# Antibody interface with a Porphyromonas gulae T9SS sorting domain protein

Target, a T9SS type A sorting domain-containing protein from Porphyromonas gulae: MDVTAVESGTGTSIRYEDGHLVWDEPVFSRVLLYDMQGRCVFRAETVGMNAVDLKSSLPAGIYLYRADDASGSRYSGKVNISQ

Starting Fv, with heavy (HC) and light (LC) chains: VH: QVQLQQSDAELVKPGASVKISCKASGYTFKFFYFHWVKQKPEQGLEWIGYIFLNLGSAKYNEKFKGKATLTADKSSSTAYMQLNSLTSEDSAVYFCKMTIEEYWGQGTTLTVSS VL: DIVMTQSQKFMSTSLGNRVSVTCKASQNVRLLLAWFQQKPGQSPKTLIYSAFLRQSGVPDRFTGSGSGTDFTLTINNVQSEDLAEYFCQQQFNQPKTFGGGTKLEIK

Structure prediction before any mutation:
């Protein structure tokens, strides 16, 4: 049971901007994206970072993200990737 | 090295507006958040908001909506904060800070005096 | 708004001692907690981010610990240059509120 997935703060959301996933503070150690079929289509190690270049030709659409911090807490949400 | 240079101290009258600048230099640019922080004498720190330089999009502490307006000029790597309808309660030192790299500007002292 | 409480406004210690500055959040903020040092007349300086990660250039005698609601900044082997005010800030939820500060005096 992932109790930490129930509460997300407004300062922890991951957003899409100009080919990148971006977030406010460098708290995440890893970031992943999943398509609507549940397939992992992107992953990156993100220690000390607040953005990561997708570098991919991912189709425009809604994706699910997952991020982990150093304590193992999970963060999740939706992100809309545009062309 | 990275530097955040803020504009000079301001002495203004009540009811006026002021625009404080924060220019970033010496960085390897990627995605920058410029945060603004207020500090009154012998008081704590208040987070005003941030602006995301890449898109010019801003988020505000509700307390400062209508008081502060955050803008940015990407080409000059400069963030701005305009403070409107000034009163003595706005007298403070205002700092800019960037996320990542965690550099702080030197502060801009605003004095609102009749 | 998440209220950040630093219950000790003032602390006094001697050179070489270990001191702990505490910070309590009114809600769970996970690891989204930073510590700042501000010397008189200067801008704040970031010491710790993500509750326990030291910012580049910060001596290893500064350590951060805790998660959720209870956080501690520990200064080992206190030096004269540690005379400052220490603030915590939660970064989990906007507005990103600060604690009231703890002034450290060194005798």
């Amino acid at each position: 049971m992932d109790v930490t997935a129930v509460e997300s703060g407004t300062g922890t959301s991951i957003r899409y901007e100009d080919g990148h996933l971006v977030w406010d503070e460098p708290v995440f150690s890893r970031v992943l994206l999943y398509d609507m079929q549940g397939r992992c289509v992107f992953r990156a190690e993100t220690v000390g970072m607040n953005a990561v270049d997708l570098k991919s030709s991912l189709p425009a659409g809604i994706y699910l993200y997952r991020a982990d911090d150093a304590s193992g807490s999970r963060y999740s949400g939706k992100v809309n990737i545009s062309q | 090295q990275v530097q955040l240079q803020q504009s000079d101290a301001e002495l203004v009258k009540p009811g006026a507006s002021v625009k404080i600048s924060c220019k970033a230099s010496g960085y390897t640019f990627k995605f920058f958040y410029f945060h603004w922080v207020k500090q009154k004498p012998e008081q704590g720190l208040e987070w005003i908001g941030y602006i995301f330089l890449n898109l010019g999009s801003a988020k505000y502490n509700e307390k400062f909506k209508g008081k502060a307006t955050l803008t940015a000029d990407k080409s000059s790597s400069t963030a701005y904060m305009q403070l409107n309808s000034l009163t003595s309660e706005d007298s403070a030192v205002y700092f800019c800070k960037m996320t990542i790299e965690e550099y702080w500007g030197q502060g801009t002292t605003l004095t609102v005096s009749s | 708004d998440i209220v950040m409480t630093q219950s000790q406004k003032f602390m006094s210690t001697s050179l070489g001692n270990r001191v702990s500055v505490t910070c309590k959040a009114s809600q769970n903020v996970r690891l989204l907690l930073a510590w700042f040092q501000q010397k008189p007349g200067q801008s704040p300086k970031t010491l710790i981010y993500s509750a326990f990660l030291r910012q580049s250039g910060v001596p290893d005698r500064f350590t951060g610990s805790g998660s959720g609601t209870d956080f501690t900044l520990t200064i080992n082997n206190v030096q004269s240059e540690d005379l400052a005010e220490y603030f915590c800030q939660q970064q989990f939820n906007q507005p990103k509120t600060f604690g009231g500060g703890t002034k450290l005096e060194i005798k």

The site spanned the target's S8–T12 loop, strands bearing R15, E17, H20, V22 and Y75, and a loop containing acidic D24 and E25, then P26. Antibody residues are marked HC or LC and numbered sequentially along each chain; unmarked residues are the target's. All structures and effects on binding here were computed, and none was measured.

## Aromatic contacts around the site

The first variant combined HC F52->Y, LC R30->K and LC F92->A, and predicted binding was essentially unchanged. HC Y52 added a hydrogen bond to E17, while LC K30 stayed against Y75 but lost the arginine's bond to the E7 backbone. LC A92 only grazed the loop that phenylalanine had packed against and bonded through its backbone. Gains and losses may have cancelled, and the starting design remained the current lead.

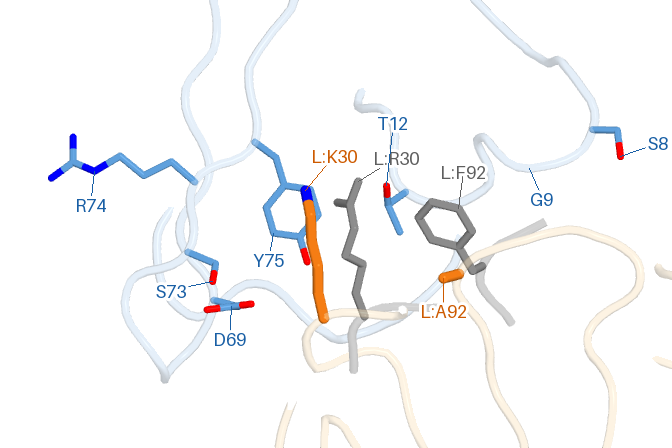
LC F92->A and LC R30->K near target S8, G9, T12 and Y75, with old side chains gray, new ones orange and target residues blue. Dashes in these pictures mark polar contacts in a single prediction; the text goes by what most predictions agree on, which may be fewer bonds.

HC T99->N with LC F92->Y was predicted to be tolerated, without displacing the lead. In CDR-H3, HC N99 bonded to the D24 backbone, which threonine had hardly reached. LC Y92 kept the backbone bonds to T10 and G11, but LC R30 and LC N93 each lost a hydrogen bond.

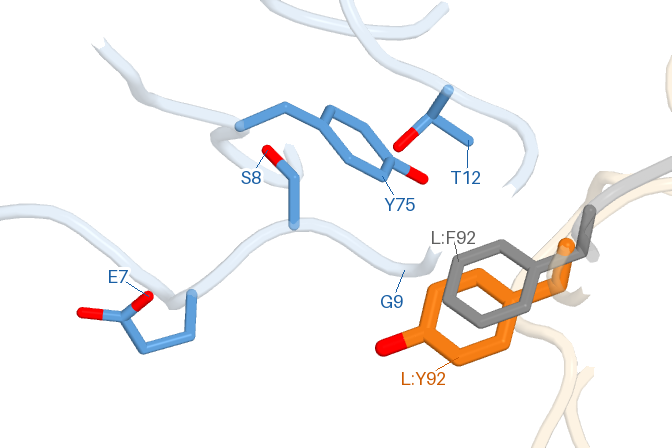
LC F92->Y beside target S8, G9, T12 and Y75.

HC F31->Y, LC L32->H and LC Q94->N gave a poorer predicted binder, with no reliable pose. In the lead, HC F31 lay on H20, V22 and A51, LC L32 on T12, E25 and V27, and LC Q94 bonded to T10 and D24. Added polarity at the packing positions or the shorter amide could have been responsible.

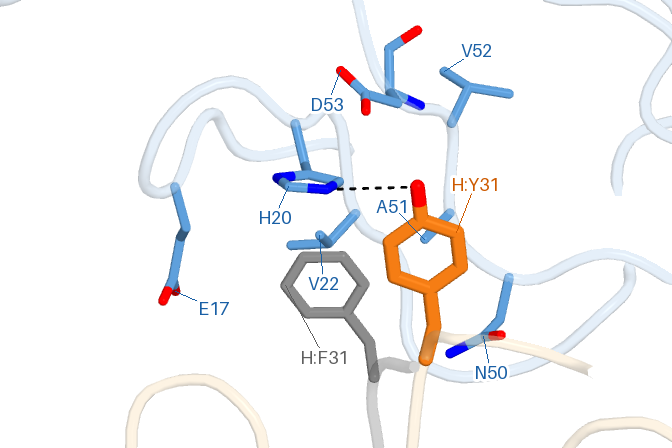
HC F31->Y near target H20, V22 and A51.

With HC Y50->H and LC F92->K, the modelled interaction got weaker. HC Y50 had hydrogen-bonded to D24, a reach histidine might not match, and LC F92 had covered S8, G9 and T12. The new pose was too uncertain to show which change mattered.

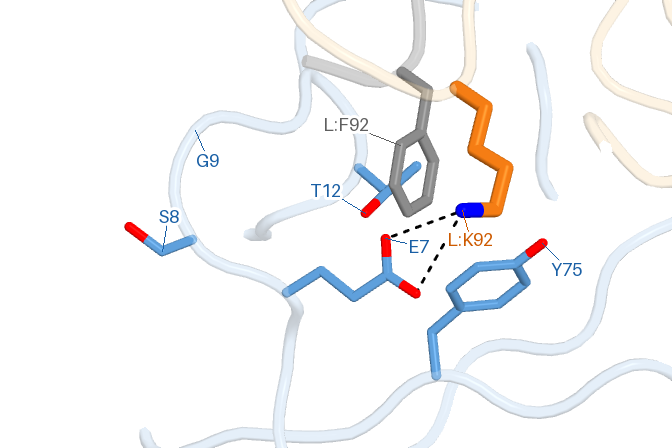
LC F92->K near target S8, G9 and T12.

Pairing HC F31->Y with LC L32->P reduced predicted binding and left the complex poorly defined. Proline could have distorted CDR-L1 where leucine met V27. Both variants with HC Y31 also changed LC L32, so the tyrosine's own effect stayed unknown.

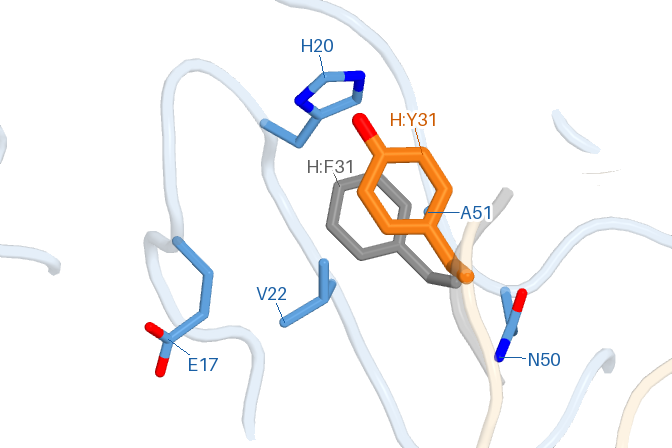
HC F31->Y near target H20, V22 and A51, with the variant overlaid on the earlier pose.

## CDR-H1 and the A70 contact

HC F31->L, HC F32->Y and HC T99->N together improved predicted binding, and all three passed into a new lead. HC L31 retained H20 and V22 and touched E17, while HC F29 took over A51 and also met H20. HC N99 bonded to the W23 and D24 backbone, HC N54 gained a bond to E17, and HC Y32 made no stable contact. The smaller leucine may have let CDR-H1 settle differently, but no edit was tested alone.

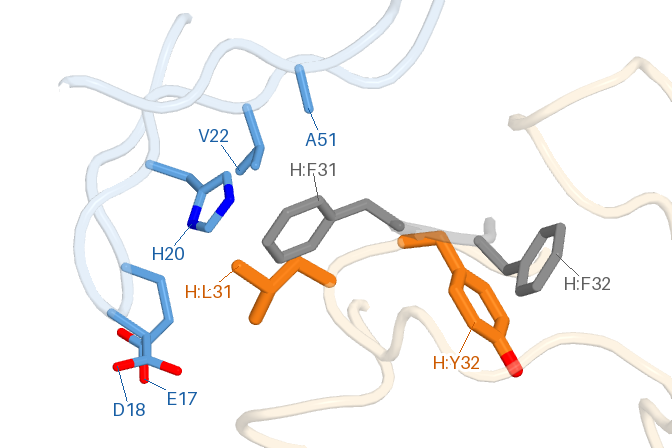
HC F31->L and HC F32->Y near target E17, H20, V22 and A51.

The set HC Y33->I, HC H35->Y and HC S57->Q was predicted to be damaging. HC I33 still touched D24 but lost the tyrosine's R15 bond and W23 packing. HC Q57 rested on E17 instead of bonding to R15, while HC Y35 preserved a bond to E25. A new bond from HC Y50 to R15 apparently did not compensate.

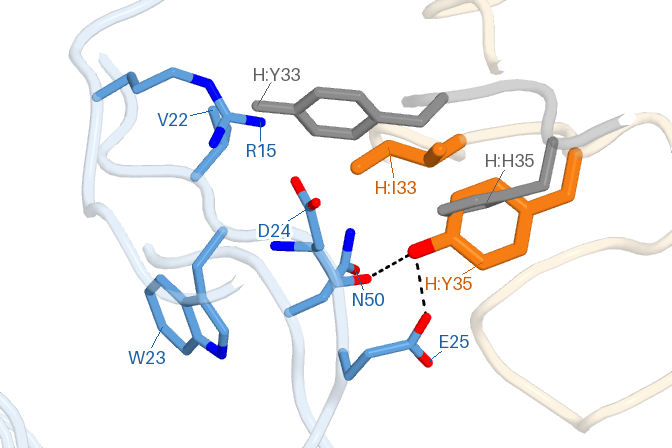
HC Y33->I and HC H35->Y beside target R15, W23, D24 and E25.

HC F29->V, HC L31->K and LC N28->E made a much poorer predicted binder. Valine lost the ring's contacts with H20 and A51, and HC K31 bonded to H20 but left E17 and V22. LC position 28 had no lasting contact either way, so lost nonpolar packing by CDR-H1 was a plausible cause.

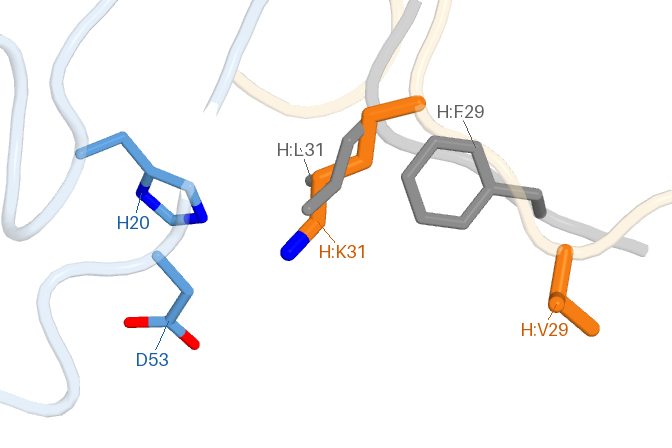
HC L31->K and HC F29->V near target H20 and D53, with the old binder overlaid on the new pose.

On its own, LC F52->W sharply reduced predicted binding. The CDR-L2 phenylalanine had rested on A70, and the tryptophan variant could not be placed with confidence. The larger ring may not have fitted there.

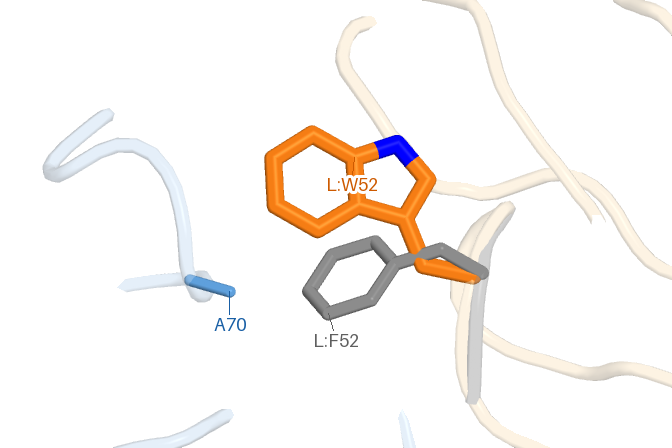
LC F52->W beside target A70, with the variant overlaid on the earlier pose.

The modelled interaction got weaker with HC L31->F, HC Y33->R and LC F52->T. HC R33 formed a salt bridge with D24 but brought its positive charge close to R15, and LC T52 lost A70. HC F31 regained A51 as HC F29 left H20. Either repulsion or lost packing could have outweighed the bridge.

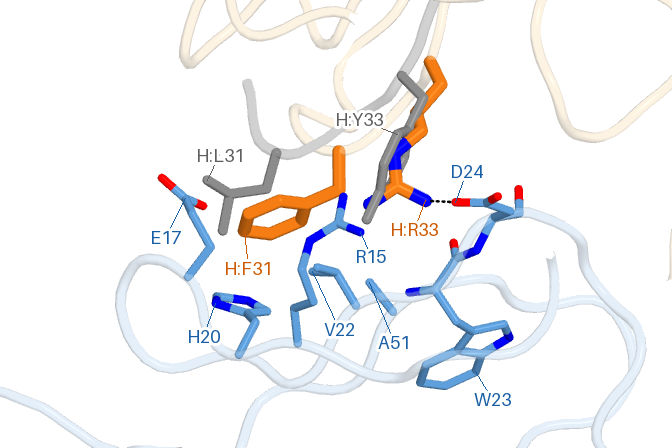
HC L31->F and HC Y33->R near target R15, H20, V22 and D24.

## The light chain loops and the R15 strand

LC F92->Y alone left predicted binding unchanged, and the lead stayed. Both rings packed on G9 and Y75, with the same backbone bonds to T10 and G11. The hydroxyl found no partner.

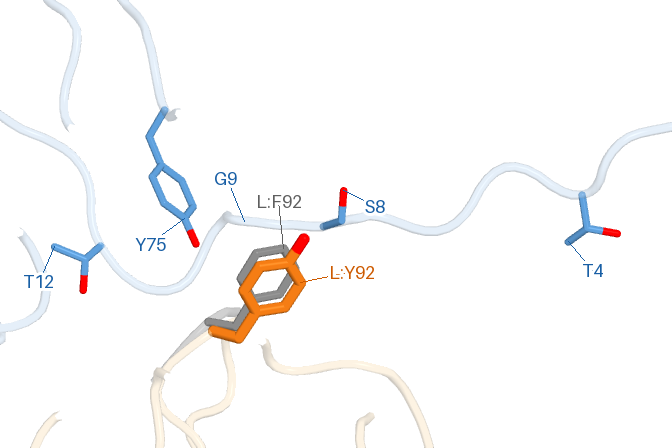
LC F92->Y beside target G9, T12 and Y75.

HC S57->D with LC F92->Y gave a better predicted binder, which became the current lead with both edits. In CDR-H2, aspartate turned serine's hydrogen bond to R15 into a salt bridge, while LC position 92 kept its contacts. Since the tyrosine alone had been neutral, the charge pair probably supplied the gain.

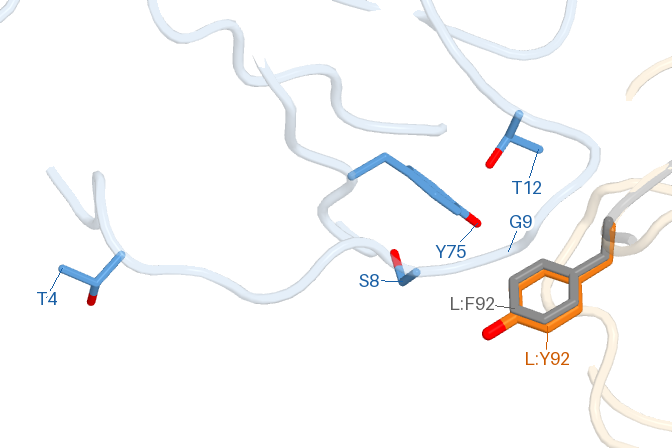
LC F92->Y near target S8, G9 and Y75.

Predicted binding fell with HC L55->R, LC N93->S and LC Q94->N. HC R55 bridged to E17, where leucine had only packed, but also approached R15, and HC Y33 lost its R15 bond. Both shortened CDR-L3 residues lost their bonds to T10. Charge repulsion and a looser hold on that loop were both possible causes.

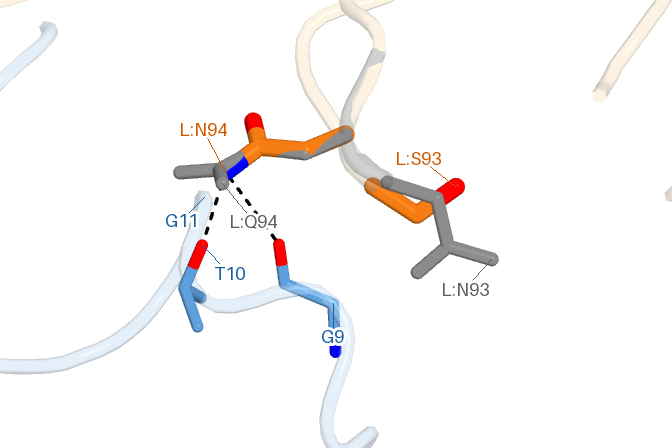
LC Q94->N and LC N93->S beside target G9, T10 and G11.

LC R30->Y, LC L31->Q and LC Y92->F were together predicted to be highly damaging, and no dependable pose emerged. LC R30 had only brushed D69, S73 and Y75, while LC L31 had packed on A70 and S71. Phenylalanine had served at LC position 92 before, which pointed toward the CDR-L1 edits.

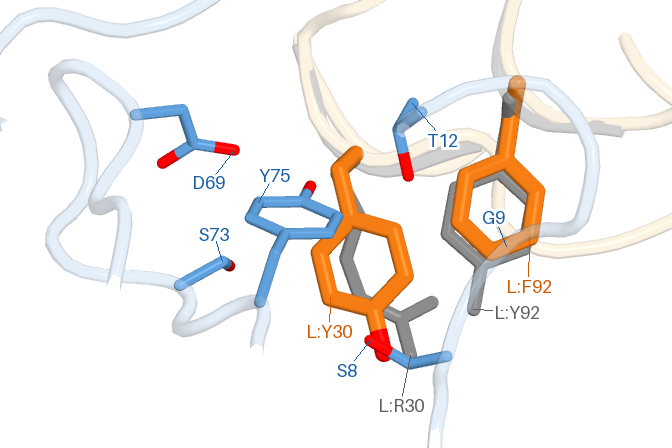
LC Y92->F and LC R30->Y near target G9, D69, S73 and Y75, with the variant overlaid on the earlier pose.

## The acidic loop and its surroundings

Combining HC F29->Q, HC H35->Y and LC Q91->T made the modelled interaction much weaker, with an unresolved pose. HC H35 and LC Q91 had both bonded to E25, and HC F29 had covered H20 and A51. Threonine may have been too short and glutamine too polar for those respective roles, though the effects could not be separated.

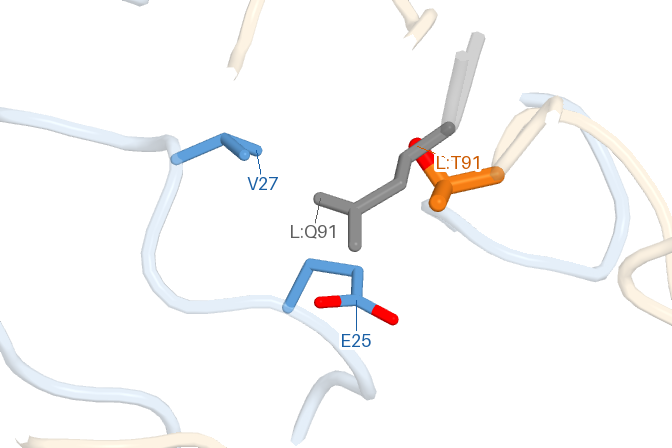
LC Q91->T near target E25 and V27.

HC Y33->Q by itself produced a far poorer predicted binder with no trustworthy placement. Tyrosine had bonded to R15 while its ring lay on W23 and D24. Like isoleucine and arginine before it, glutamine presumably could not do both jobs.

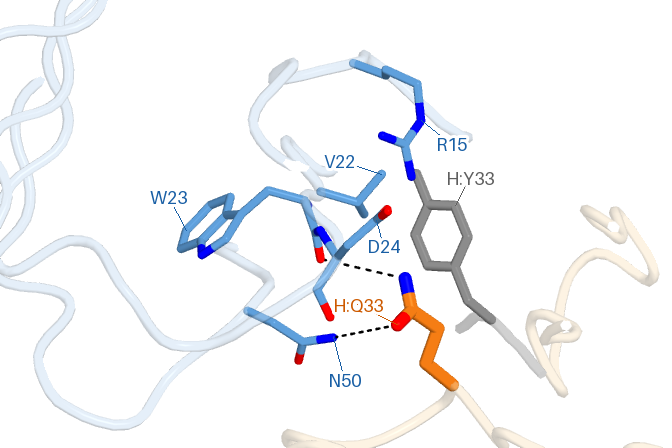
HC Y33->Q near target R15, W23 and D24.

With HC D57->T and LC Y92->S, predicted binding dropped steeply and the pose became uncertain. The edits removed the charge paired with R15 and the ring on G9 and Y75. Earlier variants had managed with serine at HC 57 or alanine at LC 92, so the old contacts did not fully explain the size of the drop.

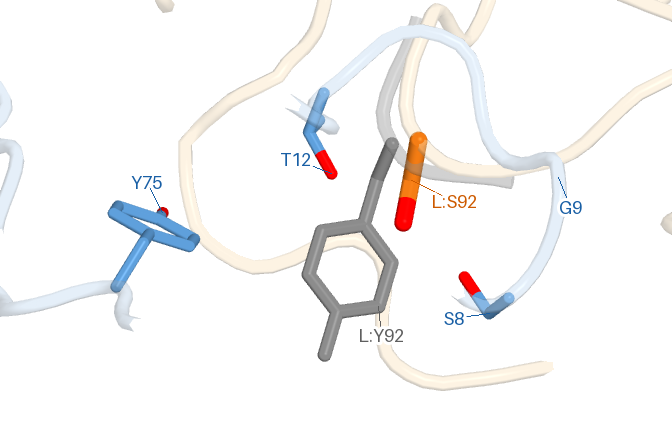
LC Y92->S near target G9, T12 and Y75.

The single edit HC E102->L was predicted to be advantageous and was adopted into the lead. The CDR-H3 glutamate had sat close to the like-charged E25, whereas leucine packed on P26. HC N99 also gained a backbone bond to N50, though LC L32 left T12. Trading repulsion for nonpolar contact was the likely benefit.

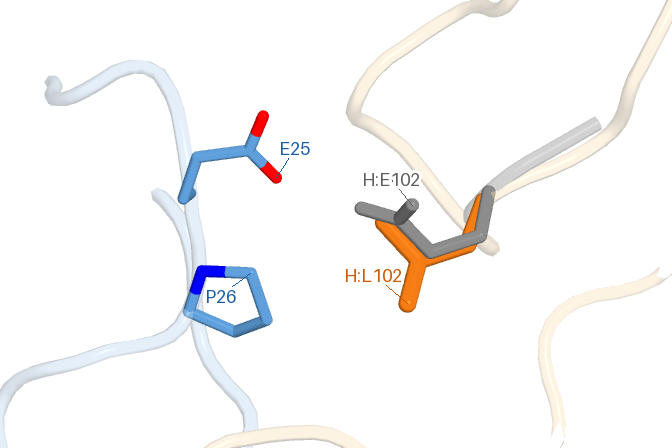
HC E102->L beside target E25 and P26.

## The resulting interface

The best design carried HC F31->L, F32->Y, S57->D, T99->N and E102->L, plus LC F92->Y. It was a far better predicted binder than the start, with a confidently modelled interface.

Final sequence: VH: QVQLQQSDAELVKPGASVKISCKASGYTFKLYYFHWVKQKPEQGLEWIGYIFLNLGDAKYNEKFKGKATLTADKSSSTAYMQLNSLTSEDSAVYFCKMNIELYWGQGTTLTVSS VL: DIVMTQSQKFMSTSLGNRVSVTCKASQNVRLLLAWFQQKPGQSPKTLIYSAFLRQSGVPDRFTGSGSGTDFTLTINNVQSEDLAEYFCQQQYNQPKTFGGGTKLEIK

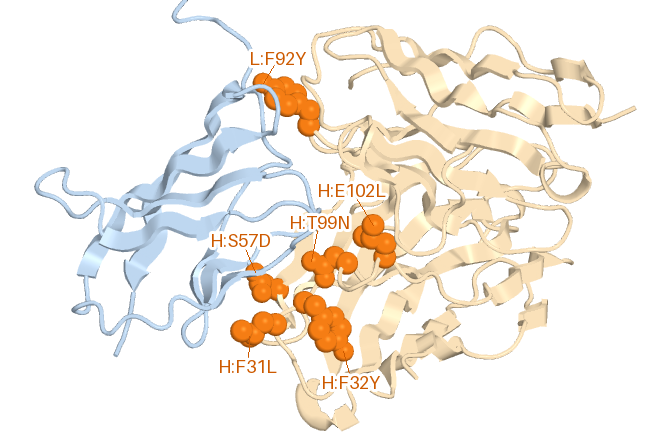
The whole final complex, with the target pale blue, the binder pale orange and side chains that differ from the start as orange spheres.

The predictions favored matching the target's charges one patch at a time. R15 suited aspartate at HC 57 and tyrosine at HC 33, whose ring also covered W23 and D24. The acidic D24 and E25 were met by lysines at HC 97 and LC 96 and by hydrogen bonds from HC H35 and LC Q91. Neighboring P26 suited leucine at HC 102, and HC N99 bonded to the nearby backbone.

Around this center, the favored designs had nonpolar side chains at HC 29 and 31 against H20, and at LC 31 and 52 against A70. They held T10 through LC N93 and LC Q94. LC 92 accepted phenylalanine or tyrosine equally, and even alanine in one combination.

The clearest things to avoid, by these predictions, were an acid at HC 102, glutamine at HC 33 and tryptophan at LC 52. Arginines near R15, shorter CDR-L3 side chains at T10 and polar replacements in the nonpolar patches also looked unfavorable, although they were only tested alongside other edits.